Q: What is the target?

A: It is a DUF2087 domain-containing protein from Alphaproteobacteria, possibly just one domain of it. The binder is a nanobody.

Q: These are the starting sequences, numbered sequentially rather than by an antibody scheme.

Target: MSGLISEDGVVTRWPSRAADKTLVLDFLATKFEAGRDYAEREVNDILKRHHSFGDWALLRRELVESGRLQRDARVGRYWAPAPTS

Binder: QVKLEESGGGLVQAGGSLRLSCAASGRTSSIGIMGWFRQTPGKERELVAAINWNSGITHYADSVKGRFTISRDNAKSTVYLQMNSLKPEDTAVYYCAAFVWLVPGPYWGPGTQVTVSS

In silico complex, binder last:
Amino acid sequence: MSGLISEDGVVTRWPSRAADKTLVLDFLATKFEAGRDYAEREVNDILKRHHSFGDWALLRRELVESGRLQRDARVGRYWAPAPTS
Amino acid sequence: QVKLEESGGGLVQAGGSLRLSCAASGRTSSIGIMGWFRQTPGKERELVAAINWNSGITHYADSVKGRFTISRDNAKSTVYLQMNSLKPEDTAVYYCAAFVWLVPGPYWGPGTQVTVSS
């Protein structure tokens, strides 16, 4: 039985339960450096390394919609906000 | 660098209980998620339970839901797995894992054997 996150630190599916979605997004957010500016390709590459179902666009959108990544659509740049204390 | 050390494994009869502990040391302020995996021979390690270090949000594999509880004590940098109503199919090596900010792979403990006899 395959778990939500594999032994290699890879998310194996986009889950249906809201709490599991939150855990996945929290996990993926740990792969981004706070305050660092990323091109979309760099975000995609990080997501490709940490999930196995080929839908980095979904995951990127979910990270932005949840506020874990921020996006400036005018310049196509992303960044992670500083963690709250 | 985070170092993990598990304790609490052993031999127990079906229906019994065990509590596993995993103490983390090193750069523990950078831990994002802690979890427990288990492994039987010939298989990959499978996720049993996970907890977000800060929020306390938990996840459980379907096979253990309602029987196992993950918890954490941030002051002691420790996670626990309370295993109740143990079954022979829970027999495995249990590994503690820490998923750390900006680290690609998890840190692992050495593992602790849990054996459930009928």
């Amino acid at each position: 039985m395959s778990g939500l996150i594999s032994e290699d630190g890879v998310v194996t599916r986009w889950p249906s339960r809201a709490a599991d979605k939150t855990l996945v997004l929290d996990f993926l957010a740990t792969k981004f450096e706070a305050g660092r500016d990323y091109a979309e390709r760099e975000v995609n590459d990080i997501l490709k390394r940490h999930h196995s179902f080929g839908d980095w666009a979904l995951l990127r959108r979910e990270l932005v919609e949840s506020g874990r990544l921020q996006r400036d659509a005018r310049v196509g740049r992303y960044w992670a906000p500083a963690p709250t204390s | 660098q985070v170092k993990l050390e598990e304790s609490g494994g052993g031999l127990v009869q079906a229906g019994g209980s065990l509590r596993l502990s995993c103490a983390a040391s090193g750069r523990t302020s950078s831990i994002g998620i802690m979890g427990w995996f288990r492994q039987t021979p010939g298989k990959e390690r499978e996720l049993v339970a996970a907890i977000n270090w800060n929020s306390g949000i938990t996840h459980y594999a379907d096979s253990v839901k309602g029987r196992f509880t993950i918890s954490r004590d941030n002051a002691k940098s420790t996670v626990y797995l309370q295993m109740n109503s143990l079954k022979p199919e829970d027999t495995a090596v249990y590994y503690c894992a820490a998923f750390v900010w900006l680290v690609p792979g998890p840190y692992w403990g050495p593992g602790t054997q849990v054996t459930v006899s009928s």

Where is the site?

A: It spans the target's N-terminal loop, around L4 to G9, a helical face bearing L23, D26, F27, T30 and K31, and the loop just beyond. The complexes are computer models, so every structure and outcome here is predicted, not measured.

Q: Would F to S at position 99 change how the binder holds the target?

A: Yes, it is predicted to bind more weakly. The binder's F99, in CDR3, packs against the target's I5 and F27. Serine probably leaves that hydrophobic patch uncovered, though the mutant has no reliable pose to confirm this.

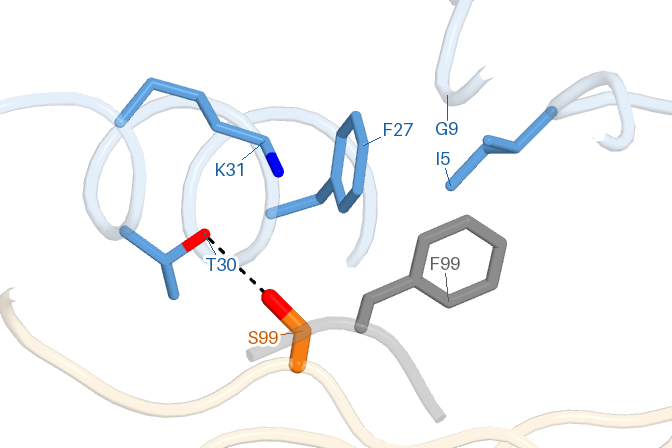
F to S at position 99 near target I5 and F27, with the old side chain gray, the new one orange and target residues blue. Each close-up shows one of several predicted models, with close polar atoms joined by dashes; a bond that most other predictions lack is treated as absent in the text.

Q: Does I to R at position 33 improve binding?

A: No, predicted binding is far worse. I33, in CDR1, rests on the target's L23, D26 and F27. The mutant's pose is uncertain, but a long, charged side chain plausibly fits badly there, despite the nearby aspartate.

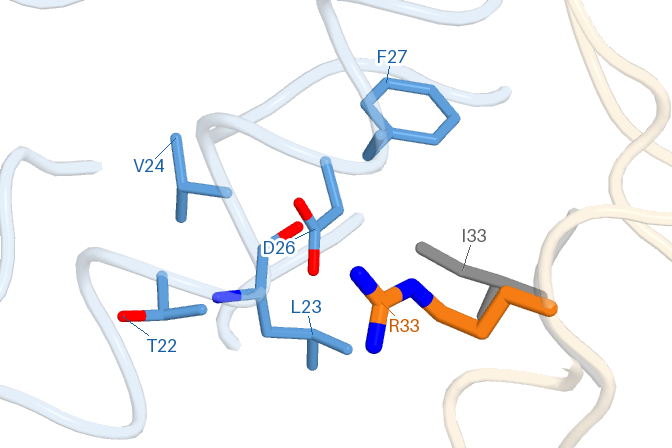
I to R at position 33, overlaid on the parent's pose, near target L23, D26 and F27.

Q: Does the mutant with F to D at position 99 bind more or less avidly than the parent sequence?

A: Far less avidly, by prediction, and no dependable pose emerges. Like serine, aspartate lacks the ring, and burying its charge against the target's I5 and F27 would likely cost more still.

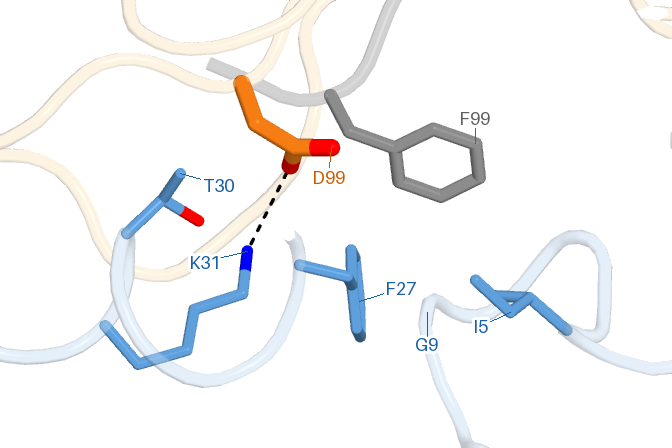
F to D at position 99, near target I5 and F27.

Q: Does I to W at position 33 damage the interface?

A: Yes, modelled binding suffers badly, with no trustworthy pose. Tryptophan is hydrophobic but may be too bulky for the space beside the target's L23 and F27.

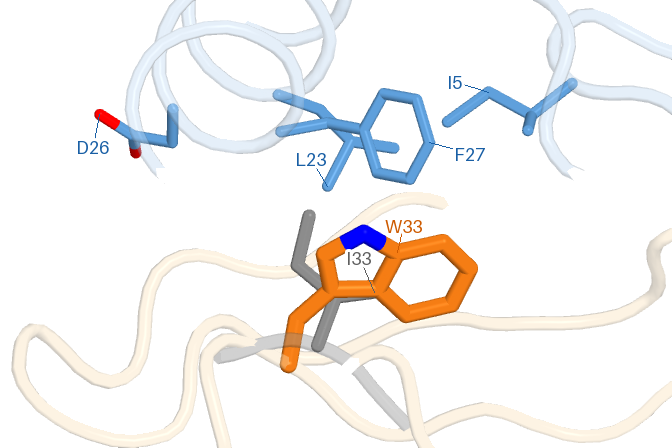
I to W at position 33, near target L23, D26 and F27.

Q: Is I to K at position 33 better, worse or a tie?

A: Far worse in the prediction, again without a settled pose. All three replacements outsize isoleucine, suggesting that this spot needs something compact.

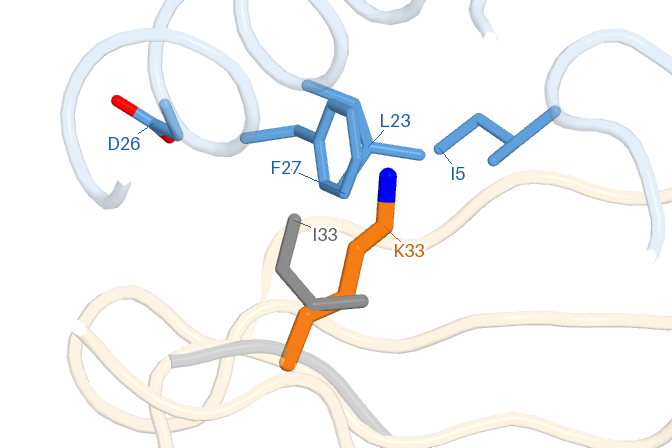
I to K at position 33, overlaid on the parent's pose, near target L23, D26 and F27.

Q: Does N to V at position 52 make a better binder?

A: No, the two are predicted to be on par, so the parent sequence stays. N52, in CDR2, hydrogen-bonds to the target's D26. Valine gives up that bond but packs against both L23 and D26, which may compensate.

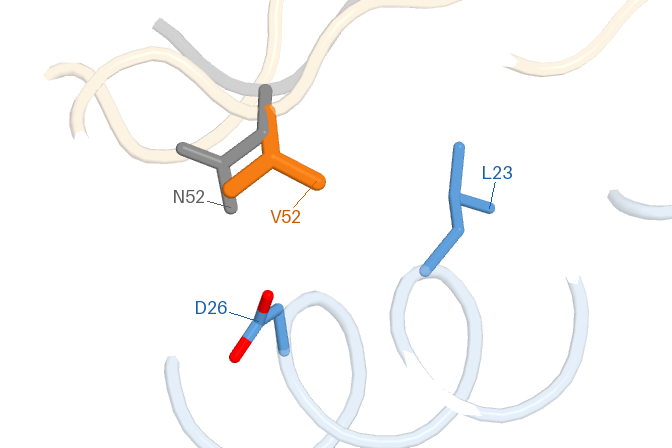
N to V at position 52, near target L23 and D26.

Q: Would N to L at position 52 make any difference?

A: Yes, binding is expected to weaken, and the pose is unresolved. Leucine also forfeits the bond to the target's D26, and perhaps reaches too far to fit as valine does.

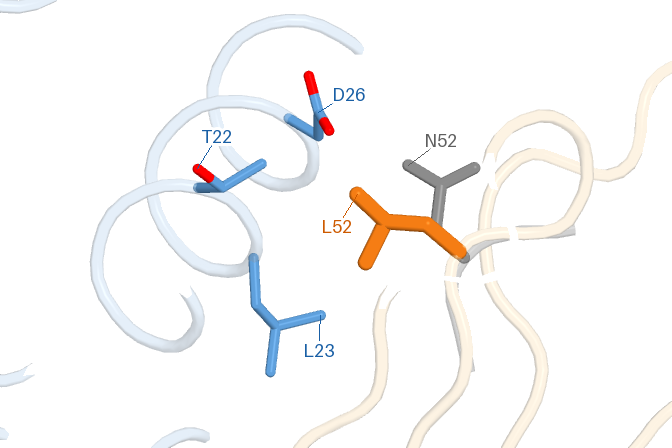
N to L at position 52, near target T22, L23 and D26.

Q: Does W to I at position 101 improve binding?

A: Yes, in the model, and this mutant becomes the parent sequence. W101, in CDR3, lies against the target's A29 and T30. Isoleucine keeps only T30, while the binder's L102 gains packing with the target's K31. The smaller side chain may let the loop settle better.

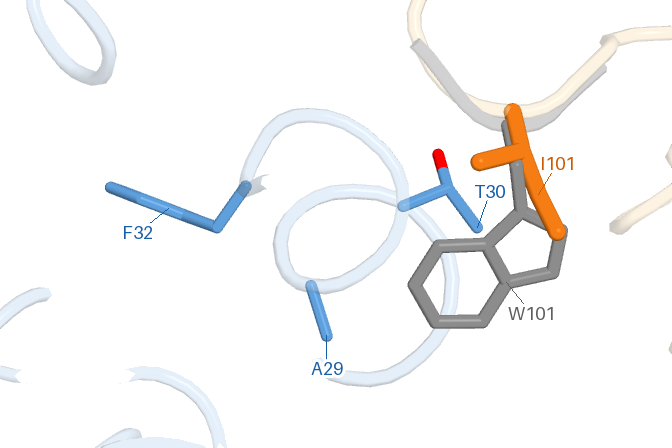
W to I at position 101, near target A29, T30 and F32.

Q: With I to D at position 57, is binding more or less avid?

A: Less avid, as computed. I57, in CDR2, packs against the target's A19 and T22, whereas aspartate only grazes T22. Losing that nonpolar cover is the likely cost.

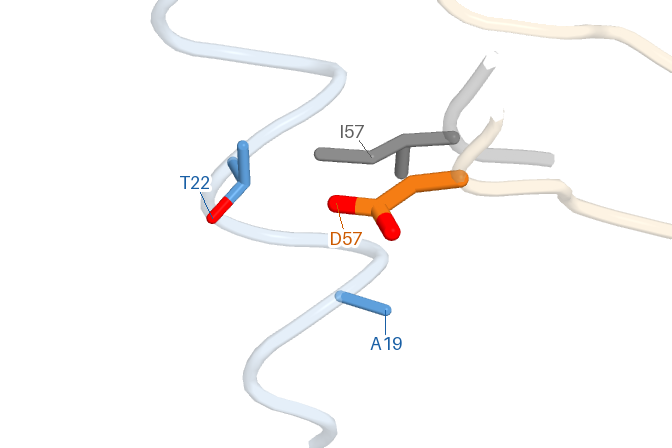
I to D at position 57, near target A19 and T22.

Q: Does L to G at position 102 harm the interface?

A: Yes, predicted binding suffers. L102, in CDR3, makes a backbone hydrogen bond with the target's T30 and packs against K31, F32 and E33. Glycine keeps the bond but none of that packing, so the side chain seems to matter. The binder's I33 and F99 also lose hydrophobic contacts.

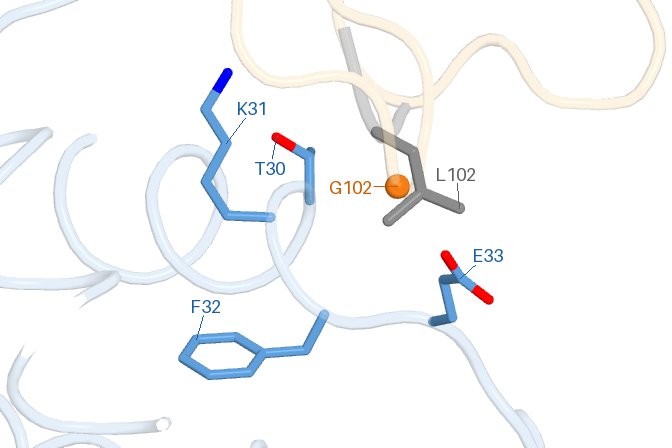
L to G at position 102, near target T30, K31, F32 and E33.

Q: Better, worse or a tie for V to Q at position 100?

A: Worse, by prediction. Both side chains only skim the target around K31, so direct contacts explain little. The binder's L102 loses its packing with that lysine, hinting at a disturbed CDR3.

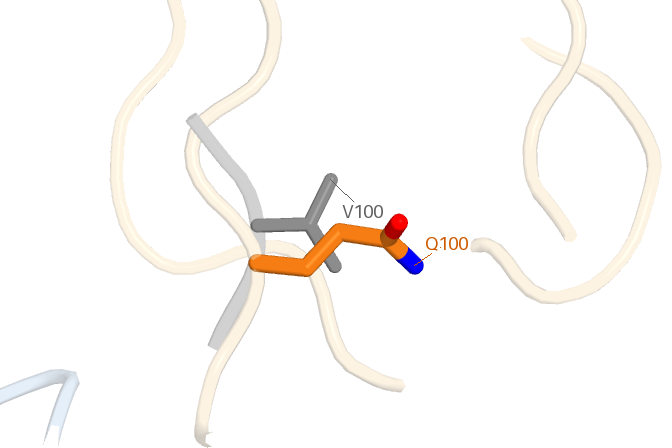
V to Q at position 100, with no target residue close enough to draw.

Q: Does L to P at position 102 give a better binder than the parent sequence?

A: No, a poorer one in the model. Proline has no backbone NH to donate, and the bond with the target's T30 disappears, leaving only packing with E33. A new salt bridge from the binder's D62 to the target's R17 apparently cannot offset these and other losses.

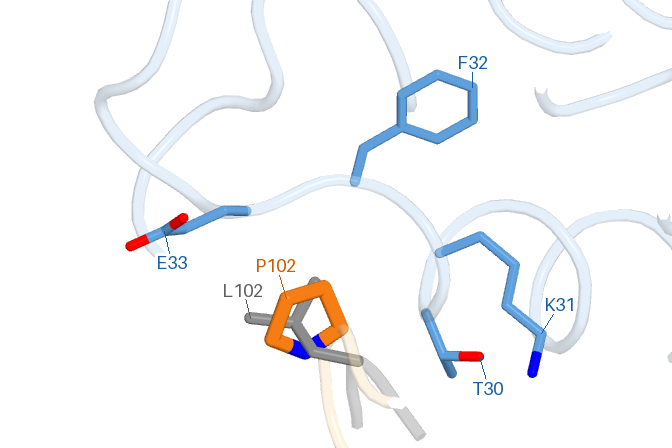
L to P at position 102, near target T30, K31, F32 and E33.

Q: Would P to N at position 106 alter binding?

A: Yes, it is predicted to be much weaker, with no credible pose. P106, in CDR3, just brushes the target's E7 and G9, so its value may lie in holding the loop's shape.

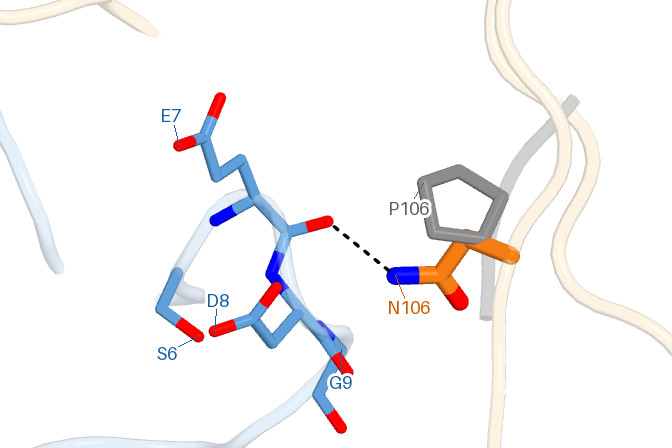
P to N at position 106, near target E7, D8 and G9.

Q: Does P to D at position 106 improve binding?

A: No, computed binding is far worse. Aspartate forms a salt bridge with the target's K31, but the binder's F37 loses the target's S6 and E7, and F99 loses I5. Removing proline may loosen the hold on the N-terminal loop.

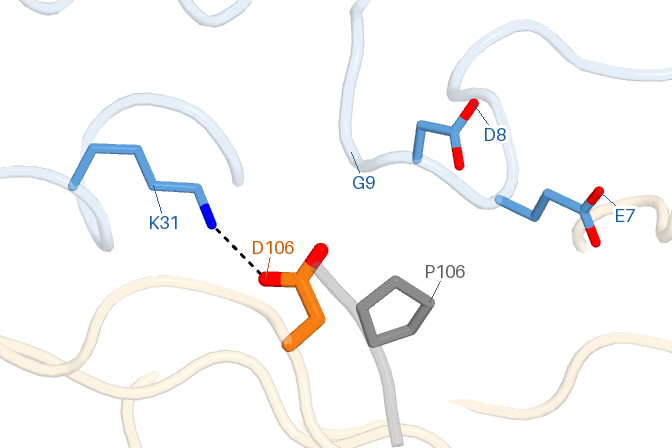
P to D at position 106, near target E7, D8 and K31.

Q: Does P to R at position 106 make binding more or less avid?

A: Less avid, the prediction says. Arginine hydrogen-bonds to the backbone of the target's I5 and S6 and packs against S6 and E7. However, the pose shifts and the binder's F37 again loses its contacts, consistent with a structural role for proline.

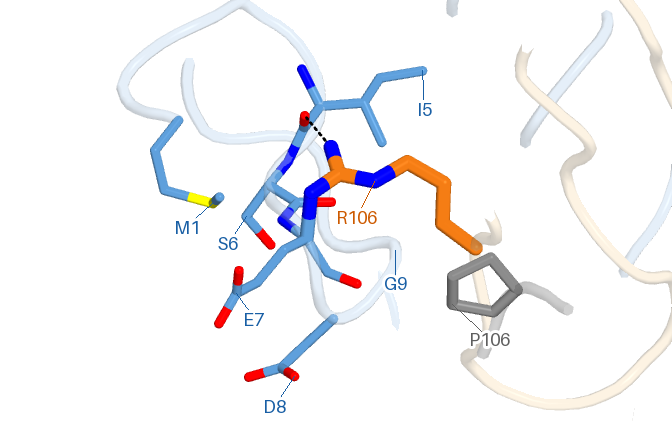
P to R at position 106, near target I5, S6 and E7.

Q: Does L to W at position 102 damage the interface?

A: Yes, binding is expected to suffer. Tryptophan still packs against the target's F32 and E33, but loses K31 and the backbone bond with T30. Its bulk may push the loop out of place.

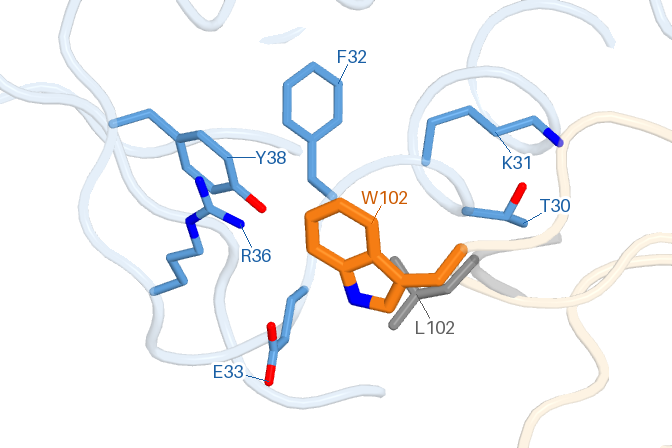
L to W at position 102, near target T30, K31, F32 and E33.

Q: Is P to T at position 104 better, worse or a tie?

A: Better, as modelled, and the parent sequence now carries it along with I101. Both residues at this CDR3 position only lightly touch the target's D8, G9, K31 and H50, so the contacts do not explain the gain.

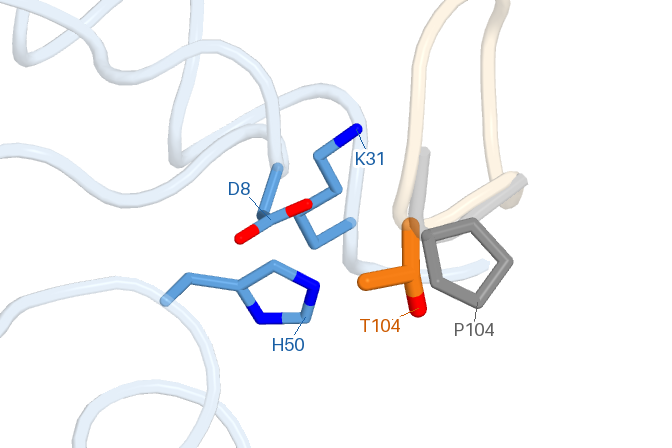
P to T at position 104, near target D8, K31 and H50.

Q: Does F to M at position 99 make a better binder?

A: No, a poorer one by prediction. F99 now spans the target's I5, G9 and F27, while methionine retains only F27, although the binder's P106 gains packing nearby. With serine and aspartate also faring worse, the broad ring appears important.

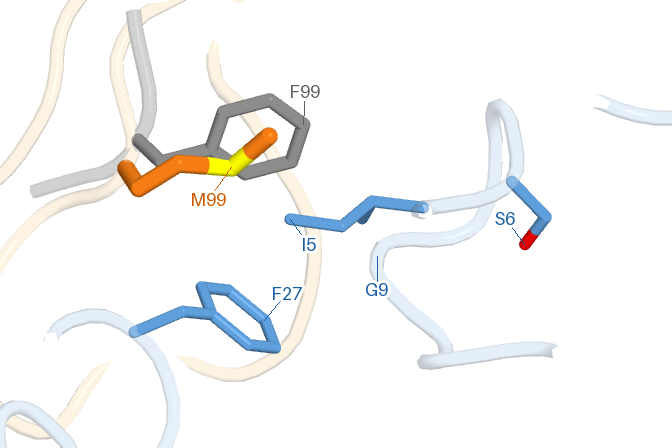
F to M at position 99, near target I5, G9 and F27.

Q: Would A to L at position 50 change binding?

A: Yes, it is predicted to be far stronger, and the edit is kept. A50, in CDR2, scarcely reaches the target's L23. Leucine packs against both I5 and L23, probably filling a hydrophobic gap. The binder's L47 also gains contact with the target's G3, I57 with L23, and V100 forms a backbone hydrogen bond to K31.

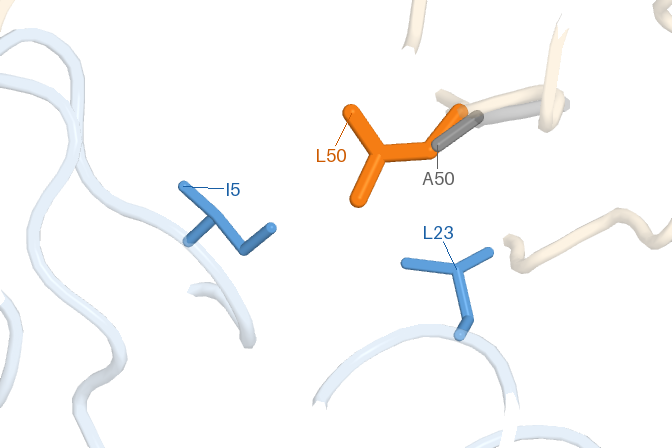
A to L at position 50, near target I5 and L23.

Q: Which design is best overall?

A: The one with L50, I101 and T104. It is predicted to bind far better than the starting design, with a confidently modelled interface in which T104 now hydrogen-bonds to the target's H50.

Final binder: QVKLEESGGGLVQAGGSLRLSCAASGRTSSIGIMGWFRQTPGKERELVALINWNSGITHYADSVKGRFTISRDNAKSTVYLQMNSLKPEDTAVYYCAAFVILVTGPYWGPGTQVTVSS

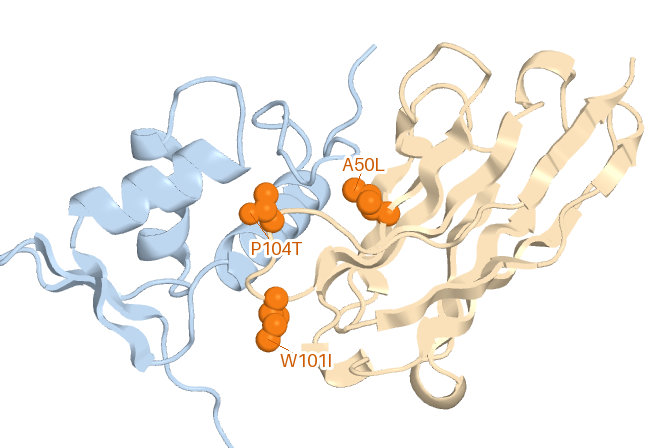
The final complex, with the target pale blue, the binder pale orange and side chains that differ from the start as orange spheres.

Q: What does this target want from a binder?

A: The predictions favor well-fitted hydrophobic cover over the target's I5, L23 and F27: on the binder, compact isoleucine at 33, leucine at 50 and phenylalanine at 99, with isoleucine at 57 alongside. In CDR3 they favor valine at 100, isoleucine over tryptophan at 101, leucine at 102 with its backbone bond to the target's T30, threonine at 104 and proline at 106. Position 52 accepts asparagine or valine. The binder's H59 bonds to the target's D20, and framework F37, R45 and W108 meet E7, though these go untested.

They disfavor charge at binder positions 33, 57 and 99, extra bulk at 33, 52 and 102, and trading away packing or loop shape for a new salt bridge.